# Editing a nanobody against a polymerase nucleotidyl transferase domain-containing protein

Target, a polymerase nucleotidyl transferase domain-containing protein: MMPMPTVEQKIRWLVDDLQAYGPERIILFGSAARGEDDEASDLDVVIVKRTSTPFVQRGVDAVRHLRPALGAVDLFVYTPEEFQRMIEDESPFLQRAVTEGRVLYEKAA

Starting nanobody, numbered sequentially along the chain: DVQLQESGGGLVQAGGSLRLSCAASGSISLFTEVGWWRQAPGKEREFVARIIFGIKTTLADSVKGRFTISIDSAENTLALQMNRLKPEDTAVYYCFARNGRDYWGQGTQVTVSS

The predicted pose of the binder on its target:
Amino acid sequence: MMPMPTVEQKIRWLVDDLQAYGPERIILFGSAARGEDDEASDLDVVIVKRTSTPFVQRGVDAVRHLRPALGAVDLFVYTPEEFQRMIEDESPFLQRAVTEGRVLYEKAA
Amino acid sequence: DVQLQESGGGLVQAGGSLRLSCAASGSISLFTEVGWWRQAPGKEREFVARIIFGIKTTLADSVKGRFTISIDSAENTLALQMNRLKPEDTAVYYCFARNGRDYWGQGTQVTVSS
């Protein structure tokens, strides 16, 4: 085992682990997306997923798929319709997402 | 590394139409932004049109009502339909994509004659 996983290794694990959750899109934000990460950096992640689950439960459901070695990950799960509304409303979150974010995964149509 | 390749440029009479296409070596759906920019001789490169997250389209004021931007997911291409072309639209048109990094095509020349 490597001593400490790199950010790139964590990203690969994150995408792999979340496949069973069934996301449509996974987007990385924050310092890791900007290349400003350090060895202890948390990952900030948005997941787009069709679900009827209430918002407050979705992060808990998603994090259960992640291996413990990933450490701290902040997960935010939006439905496609919620994500579309955020984009159309030009939220400050979206402005950062377009310029600083990295799409890690997109489900094939 | 992502490669972008434009096609569809050429010479057209004022009032005519052209359709530009941009092929991407990776999945075009994996970009936070895709778009078109253009550069006329002696001028700075200027924004033409973009699509963010495959959802929200923005066009420059100078081309609204004349140009349409679209993604063809099946062909993995970005298109720019240019109608009612004017001599002022003469420029090299560049395909642009962003996903943490900026990617540019090599450009295709559009020349609109009077």
């Amino acid at each position: 085992m490597m001593p400490m996983p790199t950010v790139e290794q964590k990203i690969r694990w994150l995408v792999d682990d979340l496949q069973a959750y069934g996301p449509e899109r996974i987007i990385l934000f924050g310092s890791a997306a900007r290349g400003e990460d350090d060895e202890a950096s948390d990952l900030d992640v948005v997941i787009v997923k069709r679900t009827s689950t209430p918002f407050v439960q979705r992060g808990v459901d998603a994090v259960r798929h992640l291996r413990p070695a990933l450490g701290a990950v902040d997960l935010f799960v939006y439905t496609p319709e919620e994500f579309q509304r955020m984009i159309e409303d030009e939220s400050p979150f979206l402005q950062r997402a377009v310029t600083e974010g990295r799409v890690l995964y997109e489900k094939a149509a | 590394d992502v490669q972008l390749q434009e096609s569809g440029g050429g010479l057209v009479q004022a009032g005519g139409s052209l359709r530009l296409s941009c092929a991407a070596s990776g999945s075009i759906s994996l970009f936070t932004e895709v778009g078109w920019w253009r550069q006329a001789p002696g001028k700075e490169r200027e924004f033409v049109a973009r699509i963010i997250f495959g959802i929200k389209t923005t066009l420059a004021d100078s081309v609204k009502g004349r140009f349409t931007i679209s993604i063809d997911s099946a062909e993995n291409t970005l298109a720019l339909q240019m109608n009612r072309l004017k001599p002022e639209d003469t420029a090299v048109y560049y395909c642009f994509a962003r996903n943490g990094r900026d990617y540019w095509g090599q450009g295709t020349q559009v020349t609109v004659s009077s």

All structures and outcomes here are computed predictions, and no binding was measured.

## Thr32Tyr

The binder receives the edit Thr32Tyr, and the predicted outcome for binding is a large decline. Each candidate is compared with the reference, the best design so far, here the starting nanobody. Thr32, in CDR1, rests against the target's Val98 and hydrogen-bonds to its backbone. With tyrosine, no reliable complex emerges, perhaps because the ring is too bulky.

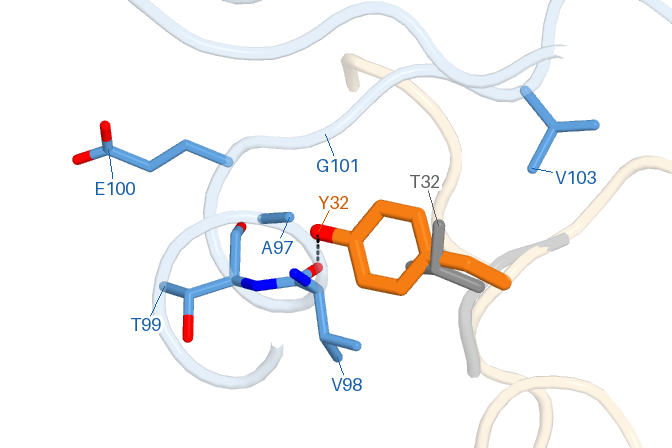
Thr32Tyr near target Val98 and Gly101, with the old side chain gray, the new one orange and target residues blue. Only one of the repeated predictions is pictured each time, with dashes for its possible hydrogen bonds; a bond that most other predictions lack is treated as absent in the text.

## Ile55Leu

With Ile55Leu, predicted binding holds steady. In CDR2, both isomers lie against the target's helical residues Phe83, Gln84 and Ile87, suggesting that either greasy shape fits. Elsewhere, binder Phe53 gains packing with target Arg25, while binder Lys56 loses packing with target Glu90. Isoleucine stays.

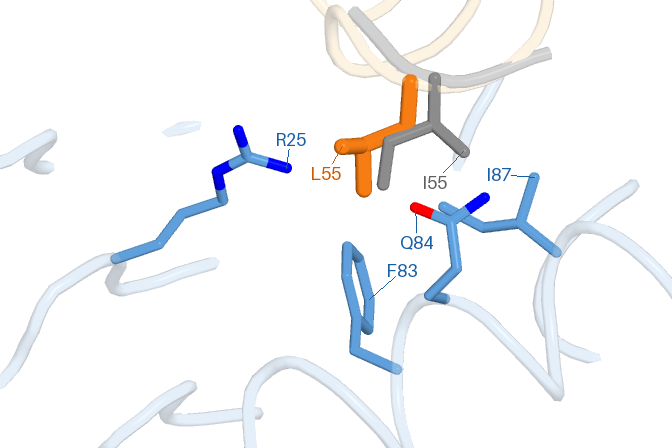
Ile55Leu beside target Phe83, Gln84 and Ile87.

## Lys56Tyr

The Lys56Tyr variant is predicted to associate about as readily as the reference. Lys56, in CDR2, forms a salt bridge with Glu90 in a target loop. Tyrosine gives this up and leans on the target's Ile87 and Glu88, which may compensate. Lysine is retained.

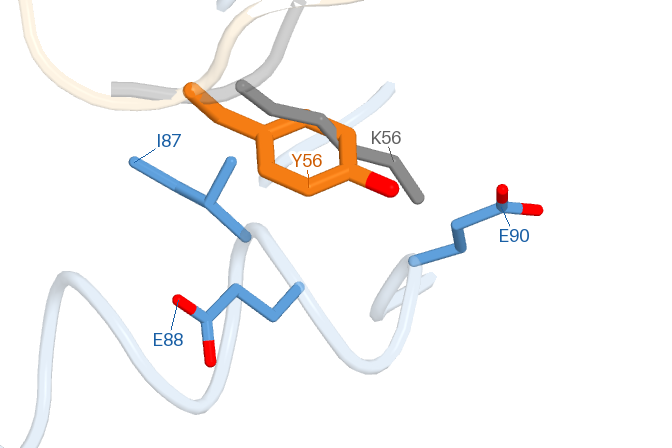
Lys56Tyr with target Ile87, Glu88 and Glu90.

## Phe31Tyr

The next edit is Phe31Tyr, which brings no clear change in predicted binding. Either ring at this CDR1 position only grazes the target's Val103, so the added hydroxyl probably has little to engage. The edit is not kept.

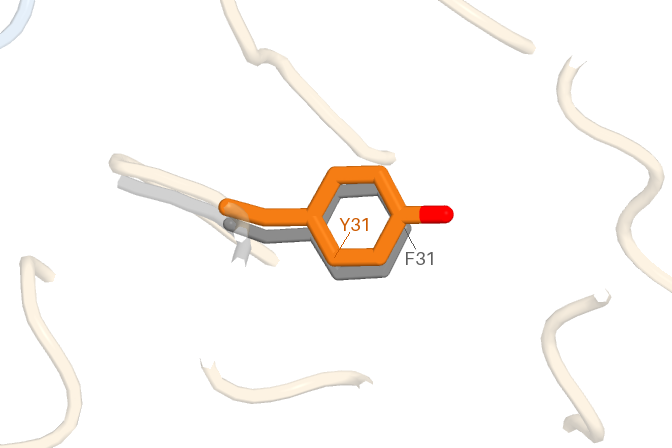
Phe31Tyr, with no target residue close enough to be drawn.

## Gly100Glu

With Gly100Glu, predicted binding weakens sharply. Gly100, in CDR3, makes a backbone-to-backbone hydrogen bond with Gly101 in a target strand. The glutamate variant has no dependable placement on the target. Its charge may be unwelcome, although target arginines lie nearby and the contacts do not settle the cause.

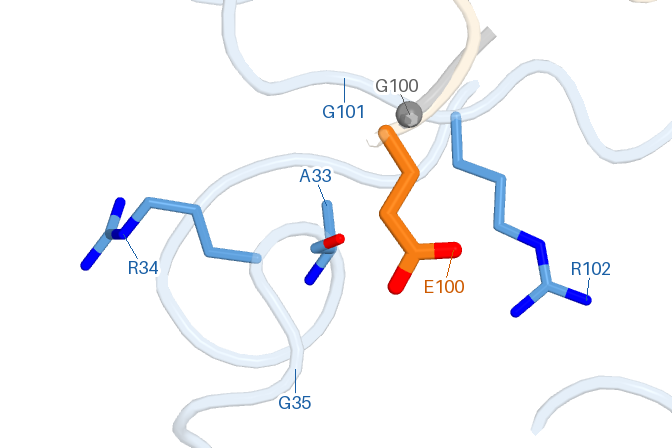
Gly100Glu near target Ala33, Arg34, Gly101 and Arg102.

## Gly100Tyr

The Gly100Tyr variant is expected to bind about as well as the reference. Tyrosine preserves the backbone bond to target Gly101 and adds contact with target Ala33 and Arg102. Since a large ring fits, size alone is unlikely to explain the glutamate result. The extra contact brings no evident gain, and glycine stays.

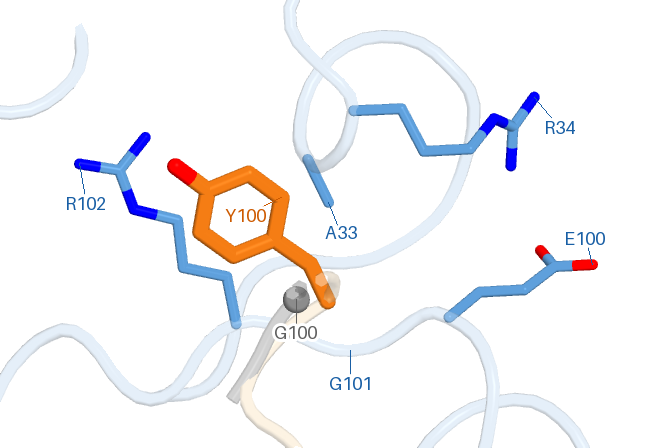
Gly100Tyr with target Ala33, Gly101 and Arg102.

## Asn99Leu

The binder takes the edit Asn99Leu, and the predicted outcome is a steep decline in binding. Asn99, in CDR3, sits against the target's strand residues Arg102 and Val103 and hydrogen-bonds to the Val103 backbone. Leucine gives no credible complex. It is similar in size but nonpolar, so the site may depend on asparagine's amide.

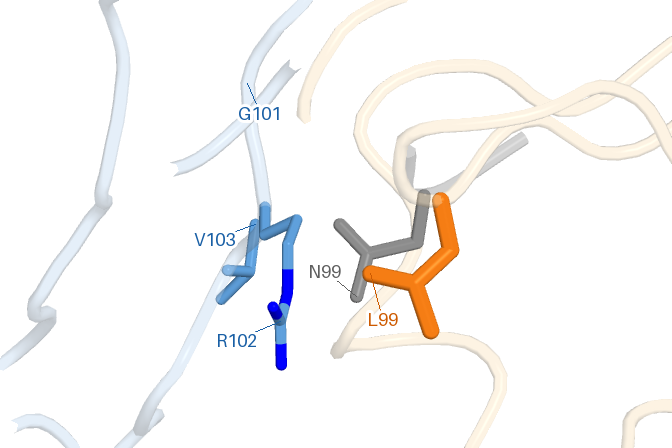
Asn99Leu beside target Gly101, Arg102 and Val103.

## Ile55Pro

With Ile55Pro, modelled binding weakens greatly. Where isoleucine covers the target's Phe83, Gln84 and Ile87, proline leaves the binder without a convincing position. Proline has less reach than isoleucine or leucine and restricts the backbone, so it may both remove packing and distort CDR2.

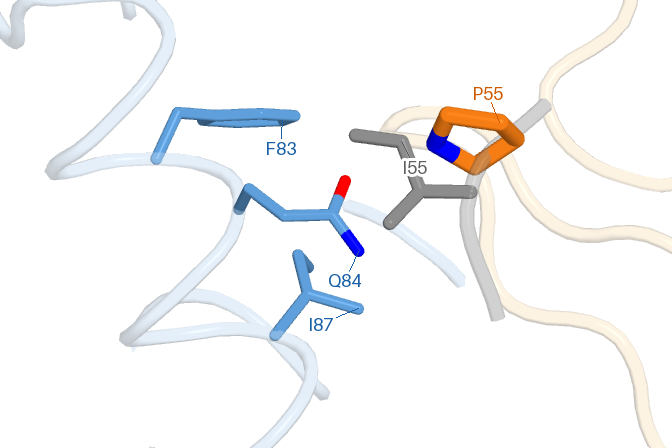
Ile55Pro facing target Phe83, Gln84 and Ile87.

## Lys56Arg

The Lys56Arg variant is predicted to engage the target about as readily as the reference. Arginine, also long and positively charged, maintains the salt bridge to target Glu90 and additionally touches target Ile87. It appears to do the same job as lysine, which remains in place.

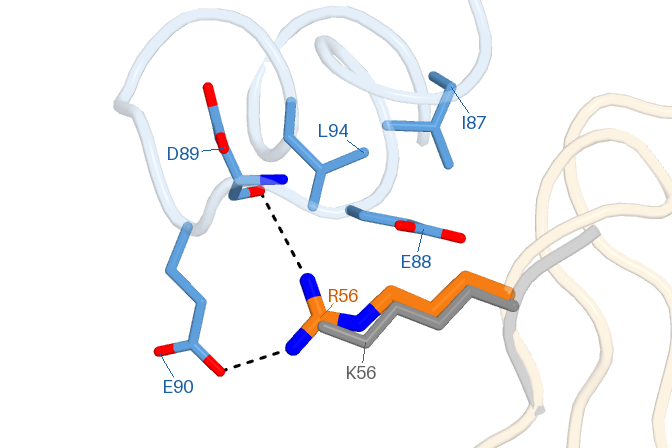
Lys56Arg with target Ile87 and Glu90.

## Arg98Trp

The edit Arg98Trp produces a large decline in predicted binding. Arg98, in CDR3, has only the target's Thr99 as a partner, yet with tryptophan no trustworthy complex forms. That modest contact hardly explains the loss. One possibility is that the rigid ring disturbs the loop carrying binder Asn99 and Gly100.

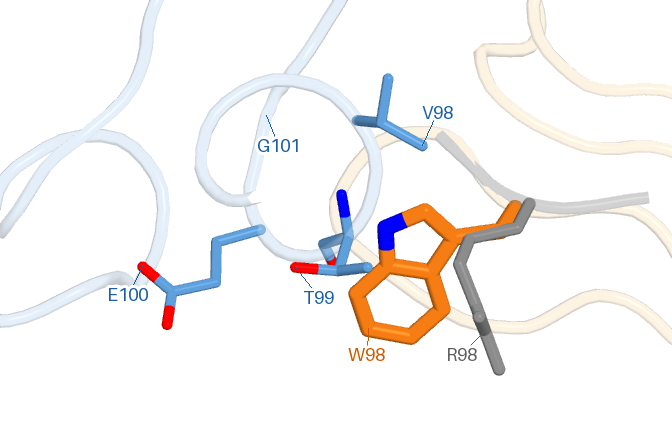
Arg98Trp near target Val98, Thr99 and Glu100.

## Thr32Val

With Thr32Val, predicted binding improves, and this candidate becomes the reference. Valine has nearly the shape of threonine, with a methyl replacing the hydroxyl. It gives up the hydrogen bond and packing at target Val98 and settles against target Gly101.

Neighbouring contacts shift too. Binder Ile52 gains target Leu94, while binder Leu30 loses target Val103 and binder Phe53 loses target Val98. Taken with the tyrosine result, this suggests that position 32 suits a small nonpolar side chain and that its hydrogen bond is dispensable.

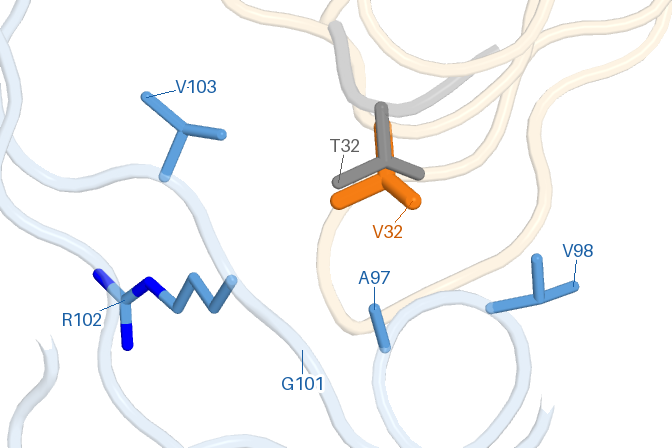
Thr32Val among target Val98, Gly101 and Val103.

## Phe53Ser

The Phe53Ser variant is predicted to associate far less readily than the new reference. Phe53, in CDR2, fills a hydrophobic patch formed by the target's Ile27, Phe83, Ile87, Ala97 and Val103. Serine reaches only Phe83. Binder Leu30, Val32 and Ile52 also lose contacts, which suggests that the ring anchors the surrounding interface.

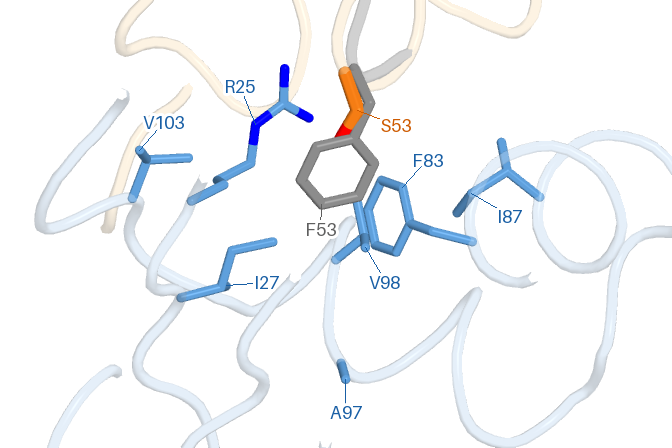
Phe53Ser at target Ile27, Phe83, Ile87, Ala97 and Val103.

## Phe53Arg

The same binder position takes the edit Phe53Arg, and the predicted outcome for binding is a severe decline. The variant finds no reliable arrangement on the target. Arginine offers length, but it would bring a positive charge into a greasy patch near target Arg25, probably a poor exchange for the ring.

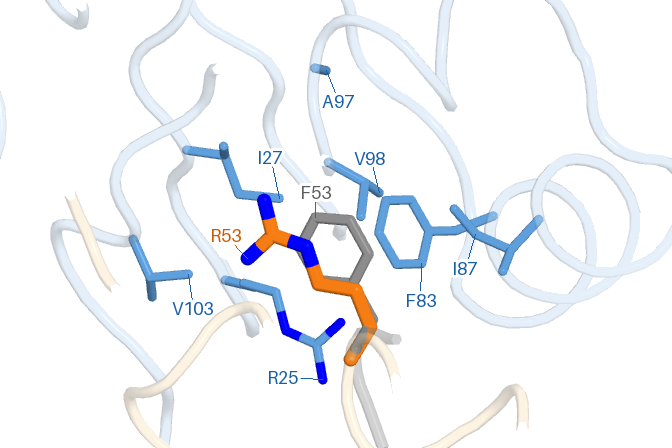
Phe53Arg with target Arg25, Ile27, Phe83 and Ile87.

## Phe31Leu

With Phe31Leu, predicted binding strengthens, and the edit joins Thr32Val in the reference. Phe31 has no persistent target contact at this stage, and leucine merely brushes the target's Val103. Elsewhere, binder Ile55 gains contact with target Glu88. Direct contacts explain little here, though the smaller side chain may let the binder's loops settle more favorably.

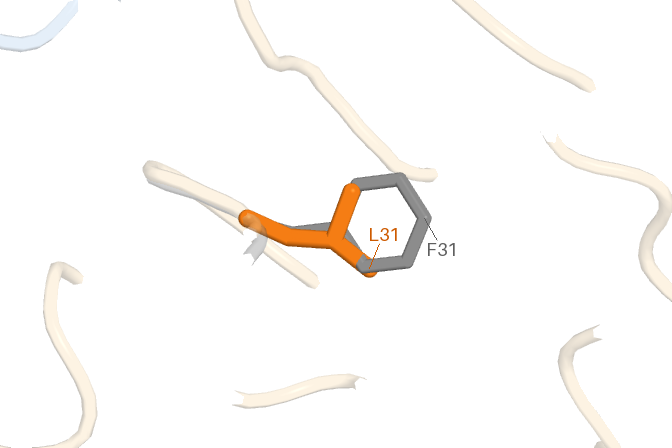
Phe31Leu, shown without target residues because none is near enough.

## Lys56Phe

The Lys56Phe variant is expected to bind less readily than the reference. By now Lys56 lies against the target's Ile87 and Glu90, forms the Glu90 salt bridge and hydrogen-bonds to the Glu88 backbone. Phenylalanine touches target Glu90 and Leu94 but makes neither polar bond.

Those losses may explain the decline. Tyrosine was tolerated without the salt bridge, but it carries a hydroxyl and was tried on an earlier reference. Lysine stays.

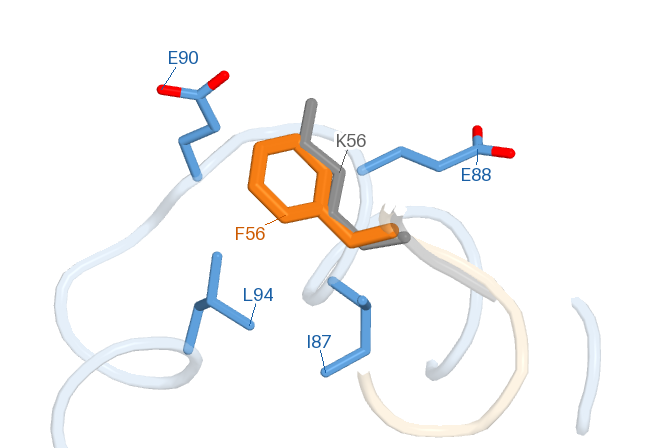
Lys56Phe near target Ile87, Glu88, Glu90 and Leu94.

## Phe53Glu

The edit Phe53Glu leads to a large fall in predicted binding. Glutamate forms a salt bridge with target Arg25 and touches target Phe83 and Val98, but abandons the rest of the ring's patch. Binder Ser29 trades target Glu106 for a backbone hydrogen bond to Arg25, binder Val32 gains target Val98, and binder Ile52 loses target Leu94. The new polar bonds apparently cannot repay the lost hydrophobic packing.

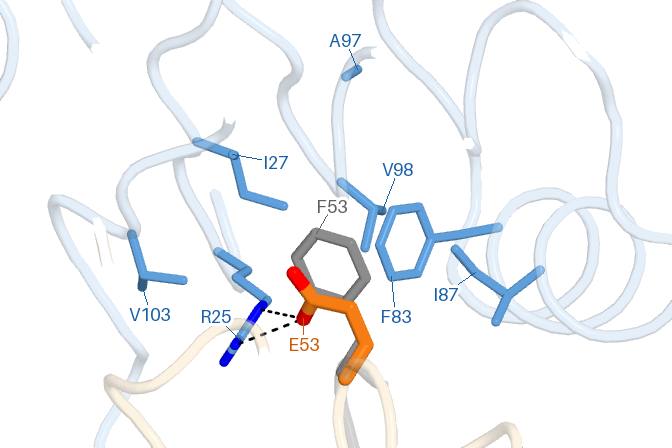
Phe53Glu beside target Arg25, Phe83 and Val98.

## Asn99Glu

With Asn99Glu, modelled binding weakens greatly. Glutamate keeps a hydrogen bond to the target's Val103 backbone and contact with Arg102, but no longer packs against Val103. Binder Val32 and Phe53 pick up other contacts, while Ser29 loses target Glu106 and Ile52 loses target Leu94. A hydrogen bond alone seems insufficient, and the longer, charged side chain may shift the whole binder.

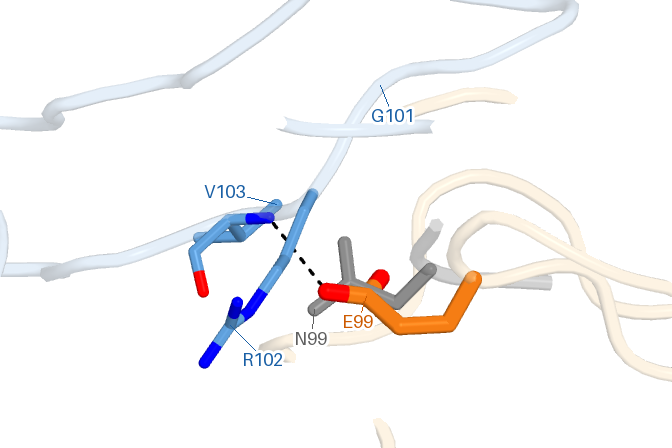
Asn99Glu facing target Arg102 and Val103.

## Ser29Asn

The Ser29Asn variant is predicted to associate about as readily as the reference. Both small polar residues at this CDR1 position rest against Glu106 in a target strand. The amide finds no new partner, and serine is retained.

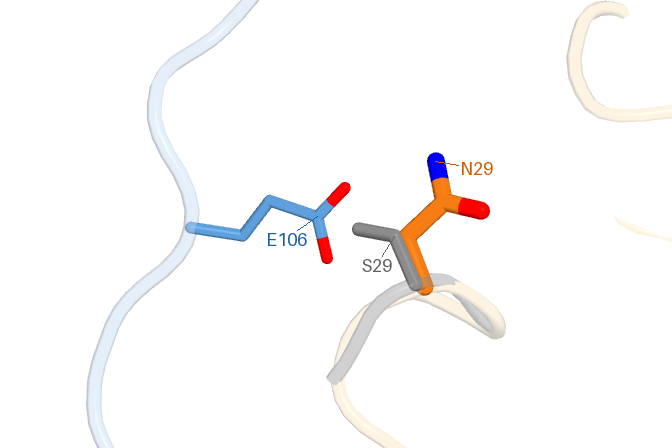
Ser29Asn next to target Glu106.

## Asn99Val

The binder receives the edit Asn99Val, and the predicted outcome for binding is a large decline. No plausible complex replaces the one in which asparagine meets the target's Arg102 and Val103. Like leucine, valine has no side-chain group for hydrogen bonding. Together with glutamate, these results suggest a need for a short, neutral, polar residue.

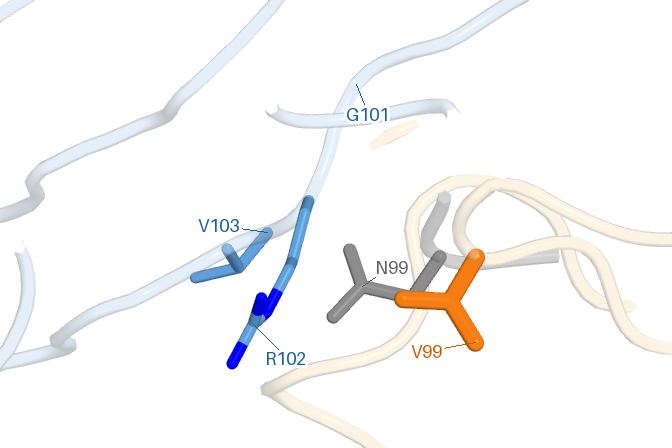
Asn99Val near target Gly101, Arg102 and Val103.

## The resulting design

The best design carries Phe31Leu and Thr32Val. Its predicted binding is far better than that of the starting nanobody, although the modelled interface is only moderately certain.

Final sequence: DVQLQESGGGLVQAGGSLRLSCAASGSISLLVEVGWWRQAPGKEREFVARIIFGIKTTLADSVKGRFTISIDSAENTLALQMNRLKPEDTAVYYCFARNGRDYWGQGTQVTVSS

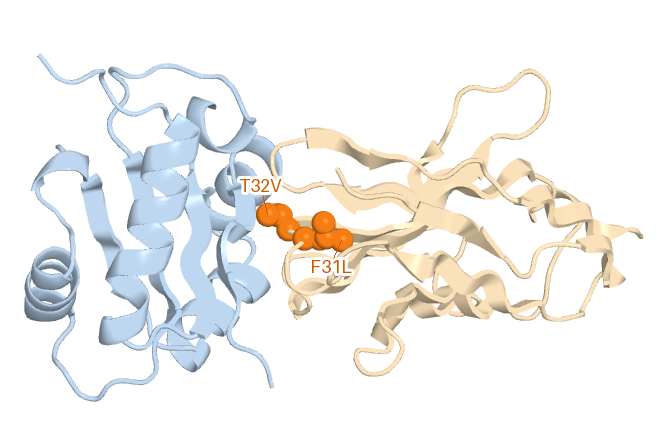
The whole final complex, with the target pale blue, the binder pale orange and the side chains that differ from the start as orange spheres.

## What the predictions favor for this target

In CDR2, the predictions favor a large hydrophobic ring at binder position 53, covering the target's Ile27, Phe83, Ile87, Ala97 and Val103. Small polar or charged replacements fare badly, even with a new salt bridge. Position 55 suits isoleucine or leucine against the target helix, and disfavors proline. Position 56 suits lysine or arginine opposite target Glu90, with tyrosine tolerated in the starting design and phenylalanine disfavored in the improved one.

In CDR3, they favor asparagine at 99, where it both packs against target Val103 and bonds to its backbone. Leucine, valine and glutamate are all poor substitutes. Position 100 pairs its backbone with target Gly101 and accepts glycine or tyrosine, but not glutamate. Tryptophan at 98 is best avoided.

In CDR1, position 29 accepts serine or asparagine, and the predicted gains come from modest aliphatic side chains: leucine at 31, apparently acting indirectly, and valine at 32, against target Gly101, where a bulky tyrosine is strongly disfavored.